The target was small ribosomal subunit protein uS8 from Candidatus Liptonbacteria.

Target sequence: MYYDLLARIQNAERAGKESVIGRFSKLSFAVARILKDEGYVGEVHKKSVGKLDHIEIRLLKGAKARAITGFKIISKPSRRLYVTAQNLRSVRQGHGTAVISTSKGVMTGKEAKKNNIGGEYLFEVW

Starting nanobody, numbered sequentially along the chain: QVQLQESGGGLVQAGGSLRLSCAASGSTSSIKAMGWYRQAPGKEREQVAGIIPDSLLSYADSVKGRFTISRDNDTVYLQMNSLKPEDTAVYYCAAGNNRSVLDDPDMDYWGQGTQVTVSS

Predicted starting complex, target first:
Amino acid sequence: MYYDLLARIQNAERAGKESVIGRFSKLSFAVARILKDEGYVGEVHKKSVGKLDHIEIRLLKGAKARAITGFKIISKPSRRLYVTAQNLRSVRQGHGTAVISTSKGVMTGKEAKKNNIGGEYLFEVW
Amino acid sequence: QVQLQESGGGLVQAGGSLRLSCAASGSTSSIKAMGWYRQAPGKEREQVAGIIPDSLLSYADSVKGRFTISRDNDTVYLQMNSLKPEDTAVYYCAAGNNRSVLDDPDMDYWGQGTQVTVSS
Repeated sequence: MYYDLLARIQNAERAGKESVIGRFSKLSFAVARILKDEGYVGEVHKKSVGKLDHIEIRLLKGAKARAITGFKIISKPSRRLYVTAQNLRSVRQGHGTAVISTSKGVMTGKEAKKNNIGGEYLFEVW
Repeated sequence: QVQLQESGGGLVQAGGSLRLSCAASGSTSSIKAMGWYRQAPGKEREQVAGIIPDSLLSYADSVKGRFTISRDNDTVYLQMNSLKPEDTAVYYCAAGNNRSVLDDPDMDYWGQGTQVTVSS
């Protein structure tokens, strides 16, 4: 699940590592690509090693790096949580990102609101 | 102090629909979450649906797609469609002062309950 991936990215950034490897899933890959688009990580690649698929995420360095200072898992397998488009709000006064799973794919809260679409509220990152 | 009053329960045939209402009164500005719970004979009380106003919704897996929670001011509704005999229970409205109570069975305020009976 992408929860472990988020934690691995945060820890690797704090340790000064250049990349992170995680297990592939369609959801984890979609999450990683959003993190790239939002400036939290660099290039994201799917890698096959034998019979197993992995995600390789390059971490950003230097003054332009937007490190993950925190994240909060909202919807969990034990209790799934949903939001309507009308109730989508900015995260940390615009300094963070909400990630929503919708019928049109996984996207940021800003993009979900622009598309007037709600969905499962996955997590917030900042 | 918050008082909760349920209405809308009753007897319905399988496949039918009911709409439950819960009106909150008193110190309602302190309410951060509301929800519906149910208890069938011999079973533990379980959450059916919850709402944090202007934010998040939750549903039990057994009712997702059939039940819809909504809110209008201090009244919360539960639209129940495609009812099954397994939905037979006493339904309770509940409210909490803490947004996190959607995961927590310790809601601060409870209604008296309304019986829903689904016959085949």

All structures and effects on binding were computed rather than measured, each outcome reflecting how a prediction model judged the interface.

## Candidate 1: L56Y+S58G

L56Y+S58G, in the binder's CDR2 loop, ranked lower than the starting design, which remained the reference. The pair replaced a leucine with a larger aromatic ring and a serine with flexible glycine. Neither design was placed reliably on the target, so contacts could not explain the difference.

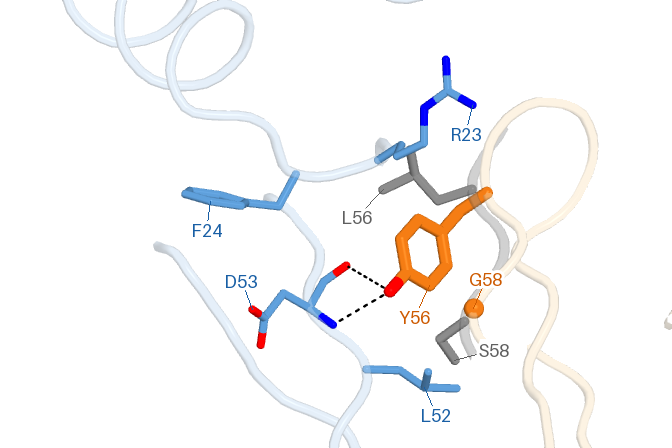
L56Y+S58G with the old binder laid onto the new pose, showing old side chains in gray, new ones in orange and target residues R23, F24, L52 and D53 in blue. In every panel, a dashed line is a polar contact in that particular model; the text goes by what most predictions agree on, which may be fewer bonds.

## Candidate 2: S58D

S58D was predicted to be harmful and was dropped. It put a negative charge in place of a small, neutral hydroxyl group in CDR2. The binder's position was uncertain both before and after, so no target partner could be assigned to either side chain.

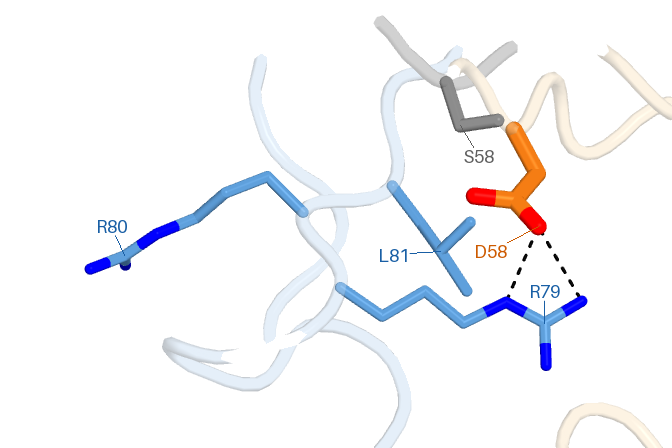
S58D, shown with target residues R79, R80 and L81.

## Candidate 3: S55G+S58G

The double mutation S55G+S58G was expected to hurt binding, and both CDR2 serines stayed. Glycines give a loop more freedom, which can raise the cost of ordering it against a target. Without a dependable model of either complex, that explanation remained speculative.

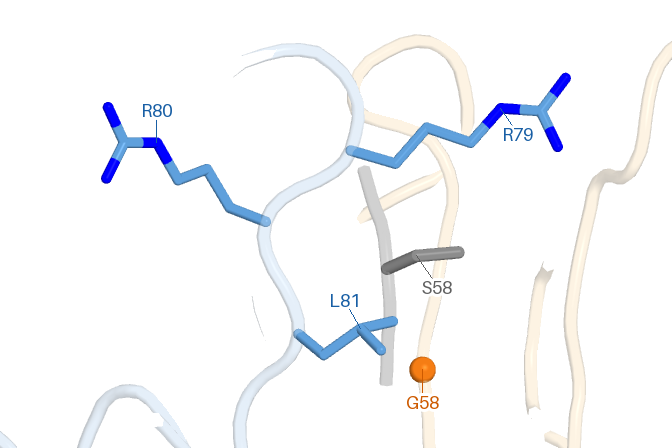
S58G, shown with target residues R79, R80 and L81.

## Candidate 4: L56T+Y59H

With L56T+Y59H, the binder ranked below the reference, still the starting design. Both CDR2 side chains became smaller and more polar. Losing hydrophobic surface may have mattered, but there was again no trustworthy pose in which to check.

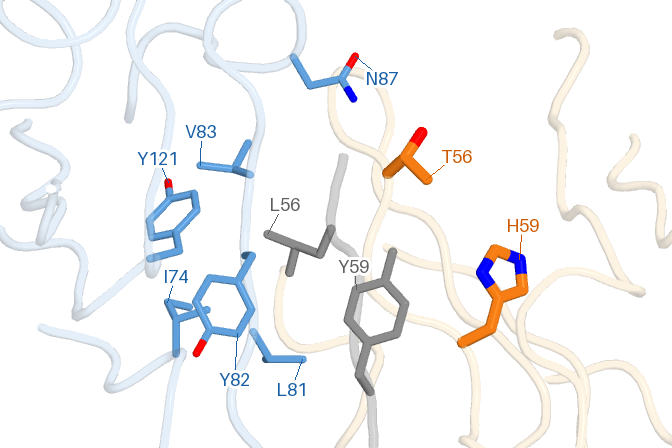
L56T+Y59H, shown with target residues I74, L81, Y82, V83, N87 and Y121.

## Candidate 5: L102Y

L102Y, in CDR3, ranked higher and became the reference. Where the leucine version had no well-defined position, the tyrosine version settled onto the target, with Y102 against target residues K72, I74 and L81. A tyrosine ring plausibly suited this patch because it could cover hydrophobic side chains and the aliphatic stem of a lysine while keeping a polar tip for the solvent.

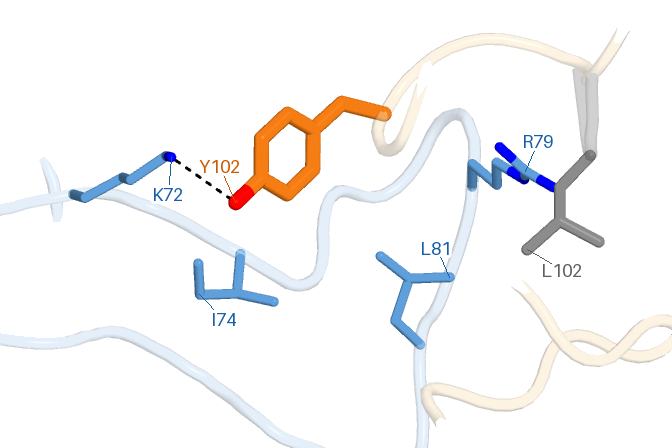
L102Y with the old binder laid onto the new pose, alongside target residues K72, I74, R79 and L81.

## Candidate 6: P53S+L57Y

P53S+L57Y was expected to hurt relative to the new reference and was not kept. In CDR2, P53 had made no lasting contact with the target, whereas L57 lay against target Y82 and shared a backbone-to-backbone hydrogen bond with it. The candidate could not be placed with confidence. Removing proline might have loosened the loop, but its effect could not be separated from that of the larger side chain at 57.

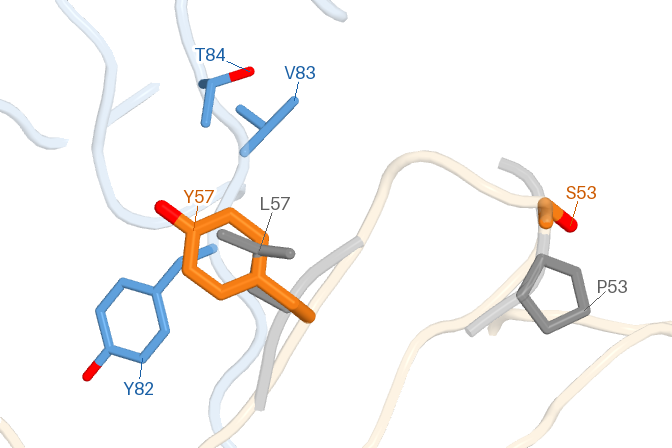
P53S+L57Y, shown with target residues Y82, V83 and T84.

## Candidate 7: L56I+Y102N

L56I+Y102N ranked far lower, leaving the reference unchanged. Binder L56 had nestled against target L81, V83 and Y121, while binder Y102 covered target K72, I74 and L81. Isoleucine moved the branch point of the first side chain, asparagine removed the ring of the second, and the pose became unreliable. Disturbed packing at either site could have been responsible.

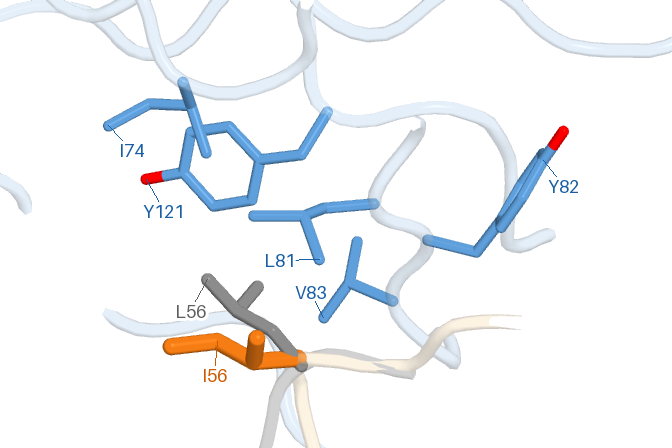
L56I with the candidate laid onto the earlier pose, among target residues I74, L81, Y82, V83 and Y121.

## Candidate 8: Y59V

On its own, Y59V was predicted to be harmful, so the tyrosine stayed. This CDR2 residue had rested against target Y82, and with valine the complex was no longer well defined. The short side chain probably could not reach far enough to replace that contact.

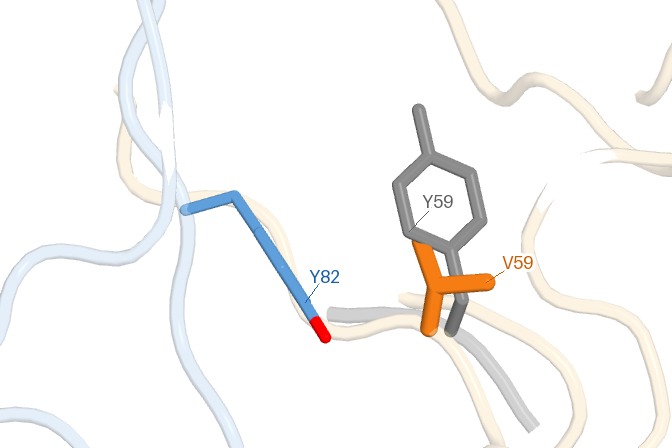
Y59V, shown with target residue Y82.

## Candidate 9: L56S+D104Y

L56S+D104Y was expected to hurt badly and was discarded. Serine removed most of the hydrophobic side chain that had met target L81, V83 and Y121. In CDR3, D104 had only grazed target R79, although replacing it also removed a negative charge near that arginine. No reliable pose remained. The old contacts made L56S the likelier cause, without isolating it.

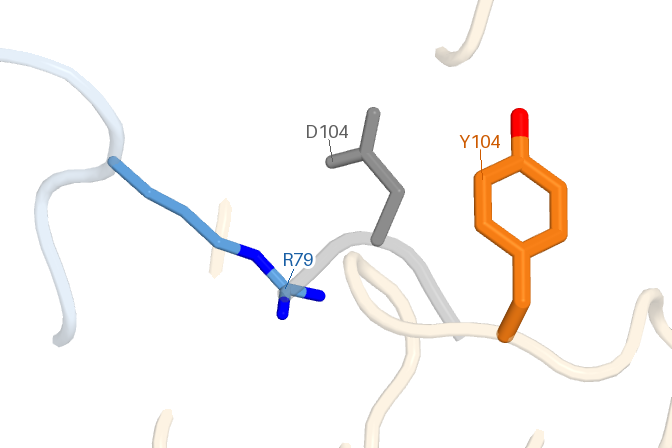
D104Y with the candidate laid onto the earlier pose, beside target residue R79.

## Candidate 10: L57V

The single mutation L57V ranked far below the reference and was not carried forward. Leucine had provided both side-chain packing and a main-chain hydrogen bond to target Y82, whereas valine left the binder's placement uncertain. Because valine retains the same backbone groups, the loss pointed to side-chain reach or shape, which may have helped hold that bond in position.

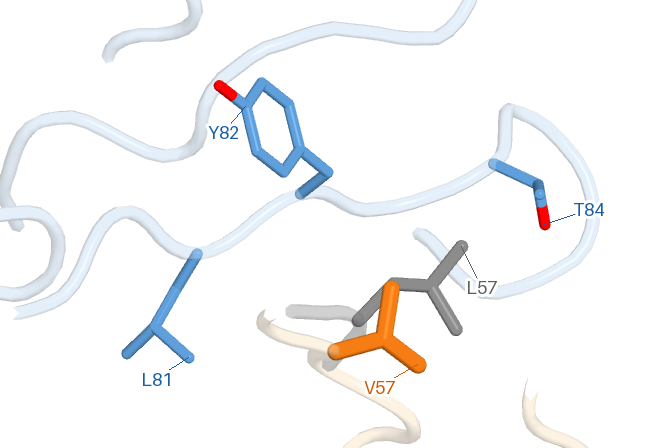
L57V, shown with target residues L81, Y82 and T84.

## Candidate 11: L57A+Y59W

L57A+Y59W was predicted to be very harmful, and the reference stood. Both original residues had leaned on target Y82. One shrank to a methyl group while the other grew to a double ring, and no convincing pose emerged. Extra bulk at 59 apparently did not make up for lost bulk at 57, and may have been a problem itself.

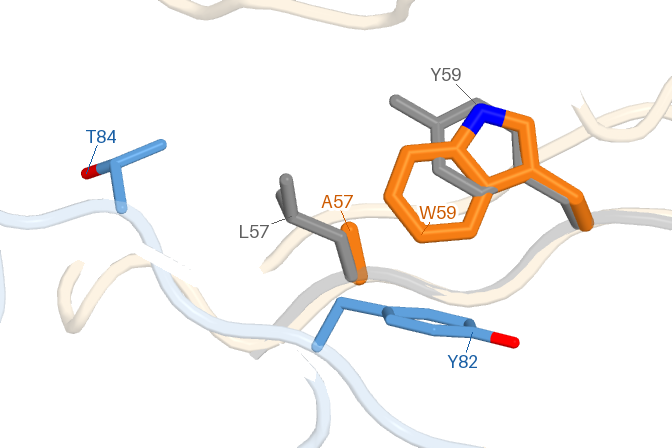
L57A+Y59W with the candidate laid onto the earlier pose, near target residues Y82 and T84.

## Candidate 12: Y59W+D104Q

Y59W+D104Q also ranked far lower and was set aside. Here binder L57 was intact, yet the pose was still unreliable. Tryptophan may have been too large to take over tyrosine's contact with target Y82. However, glutamine also neutralized the aspartate that brushed target R79, so tryptophan alone could not be blamed.

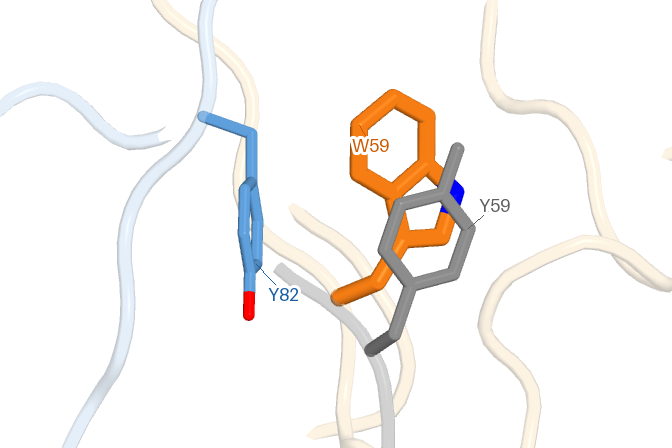
Y59W, shown with target residue Y82.

## Candidate 13: L56V

L56V was expected to hurt binding greatly, so leucine was retained. Valine is hydrophobic too, but it is one carbon shorter and branches nearer the backbone. With it, the modelled fit against target L81, V83 and Y121 gave way to an uncertain placement. This isolated change suggested that the site needed leucine's length and shape as well as its nonpolar character.

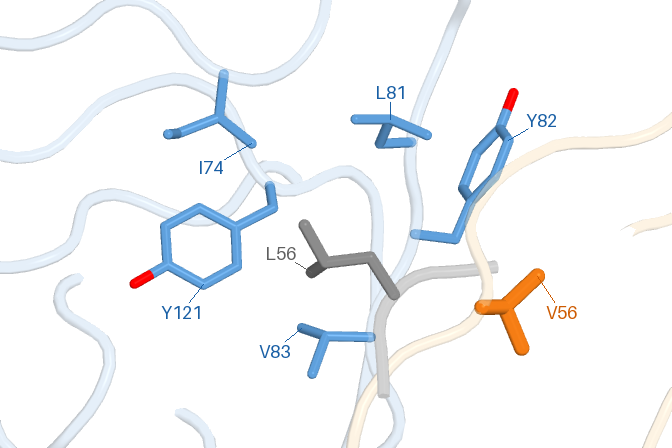
L56V with the candidate laid onto the earlier pose, among target residues I74, L81, Y82, V83 and Y121.

## Candidate 14: L57Y+Y59I

L57Y+Y59I was predicted to be helpful, and both mutations joined L102Y in the reference. Y57 preserved the backbone hydrogen bond and packing with target Y82 and also reached target V83. I59 still touched target Y82, as the tyrosine had. Elsewhere, binder framework residue K64 gained a hydrogen bond to target Y82, and binder D103 gained a salt bridge with target K76.

Context seemed to matter, since L57Y had ranked lower when paired with P53S. The ring at 57 may have needed P53 intact, a slimmer neighbor at 59, or both. Isoleucine might also have kept a reach that valine lacked, but neither mutation was tested alone.

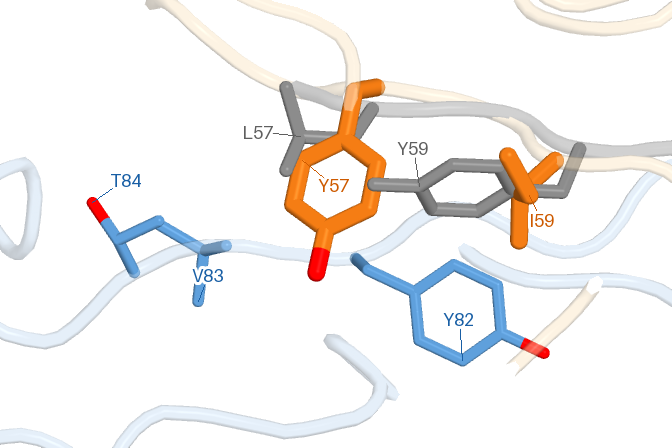
L57Y+Y59I, shown with target residues Y82, V83 and T84.

## Candidate 15: S100D+D106S

S100D+D106S ranked higher and was adopted as the reference. It moved a negative charge along CDR3, between positions that had no persistent target contact before or after. Binder Y102 stopped touching target L81, and binder P105 lost its contact with target R79. These changes did not explain the gain, though an effect on loop shape or longer-range electrostatics was possible.

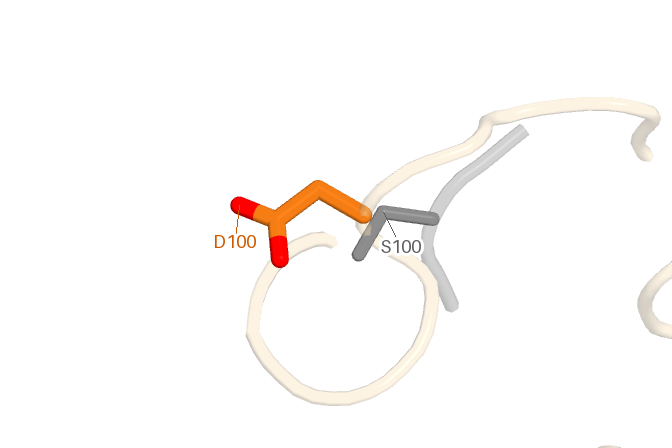
S100D, with no target residue near enough to be drawn.

## What the predictions favored

The best design overall was candidate 15, carrying L57Y+Y59I+S100D+L102Y+D106S. It ranked far higher than the start, and its interface was predicted with moderate confidence.

Final sequence: QVQLQESGGGLVQAGGSLRLSCAASGSTSSIKAMGWYRQAPGKEREQVAGIIPDSLYSIADSVKGRFTISRDNDTVYLQMNSLKPEDTAVYYCAAGNNRDVYDDPSMDYWGQGTQVTVSS

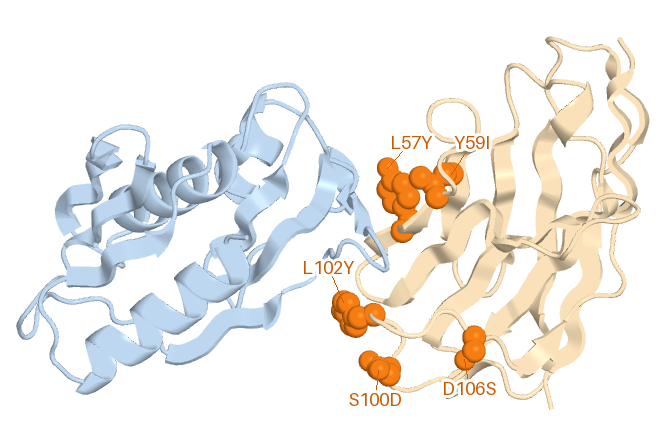
The whole final complex, with the target in pale blue, the binder in pale orange and side chains that differ from the start as orange spheres.

The predictions favored a CDR2 that fitted closely along the target strand from L81 to V83. Binder I52 met target L81, binder L56 sat against target V83 and Y121, and binder S55 touched N87 in a nearby target helix. Target Y82 was central, packing with binder Y57, I59 and K64 and hydrogen bonding to K64 and the backbone of Y57. The preferred side chains were leucine at 56 and tyrosine at 57 paired with isoleucine at 59, with proline retained at 53.

In CDR3, the predictions favored an aromatic tyrosine at 102 against target I74. Polar contacts flanked it: the backbone of binder V101 hydrogen bonded to target R79, and the acidic binder D103 paired with target K76.

The clearest change to avoid was shortening binder position 56, 57 or 59 to valine, with the largest predicted losses at 56 and 57. Aspartate at 58 was disfavored in the starting design. Added CDR2 glycines, tryptophan at 59 and replacements of D104 appeared only in lower-ranked pairs, so the predictions argued against them less directly.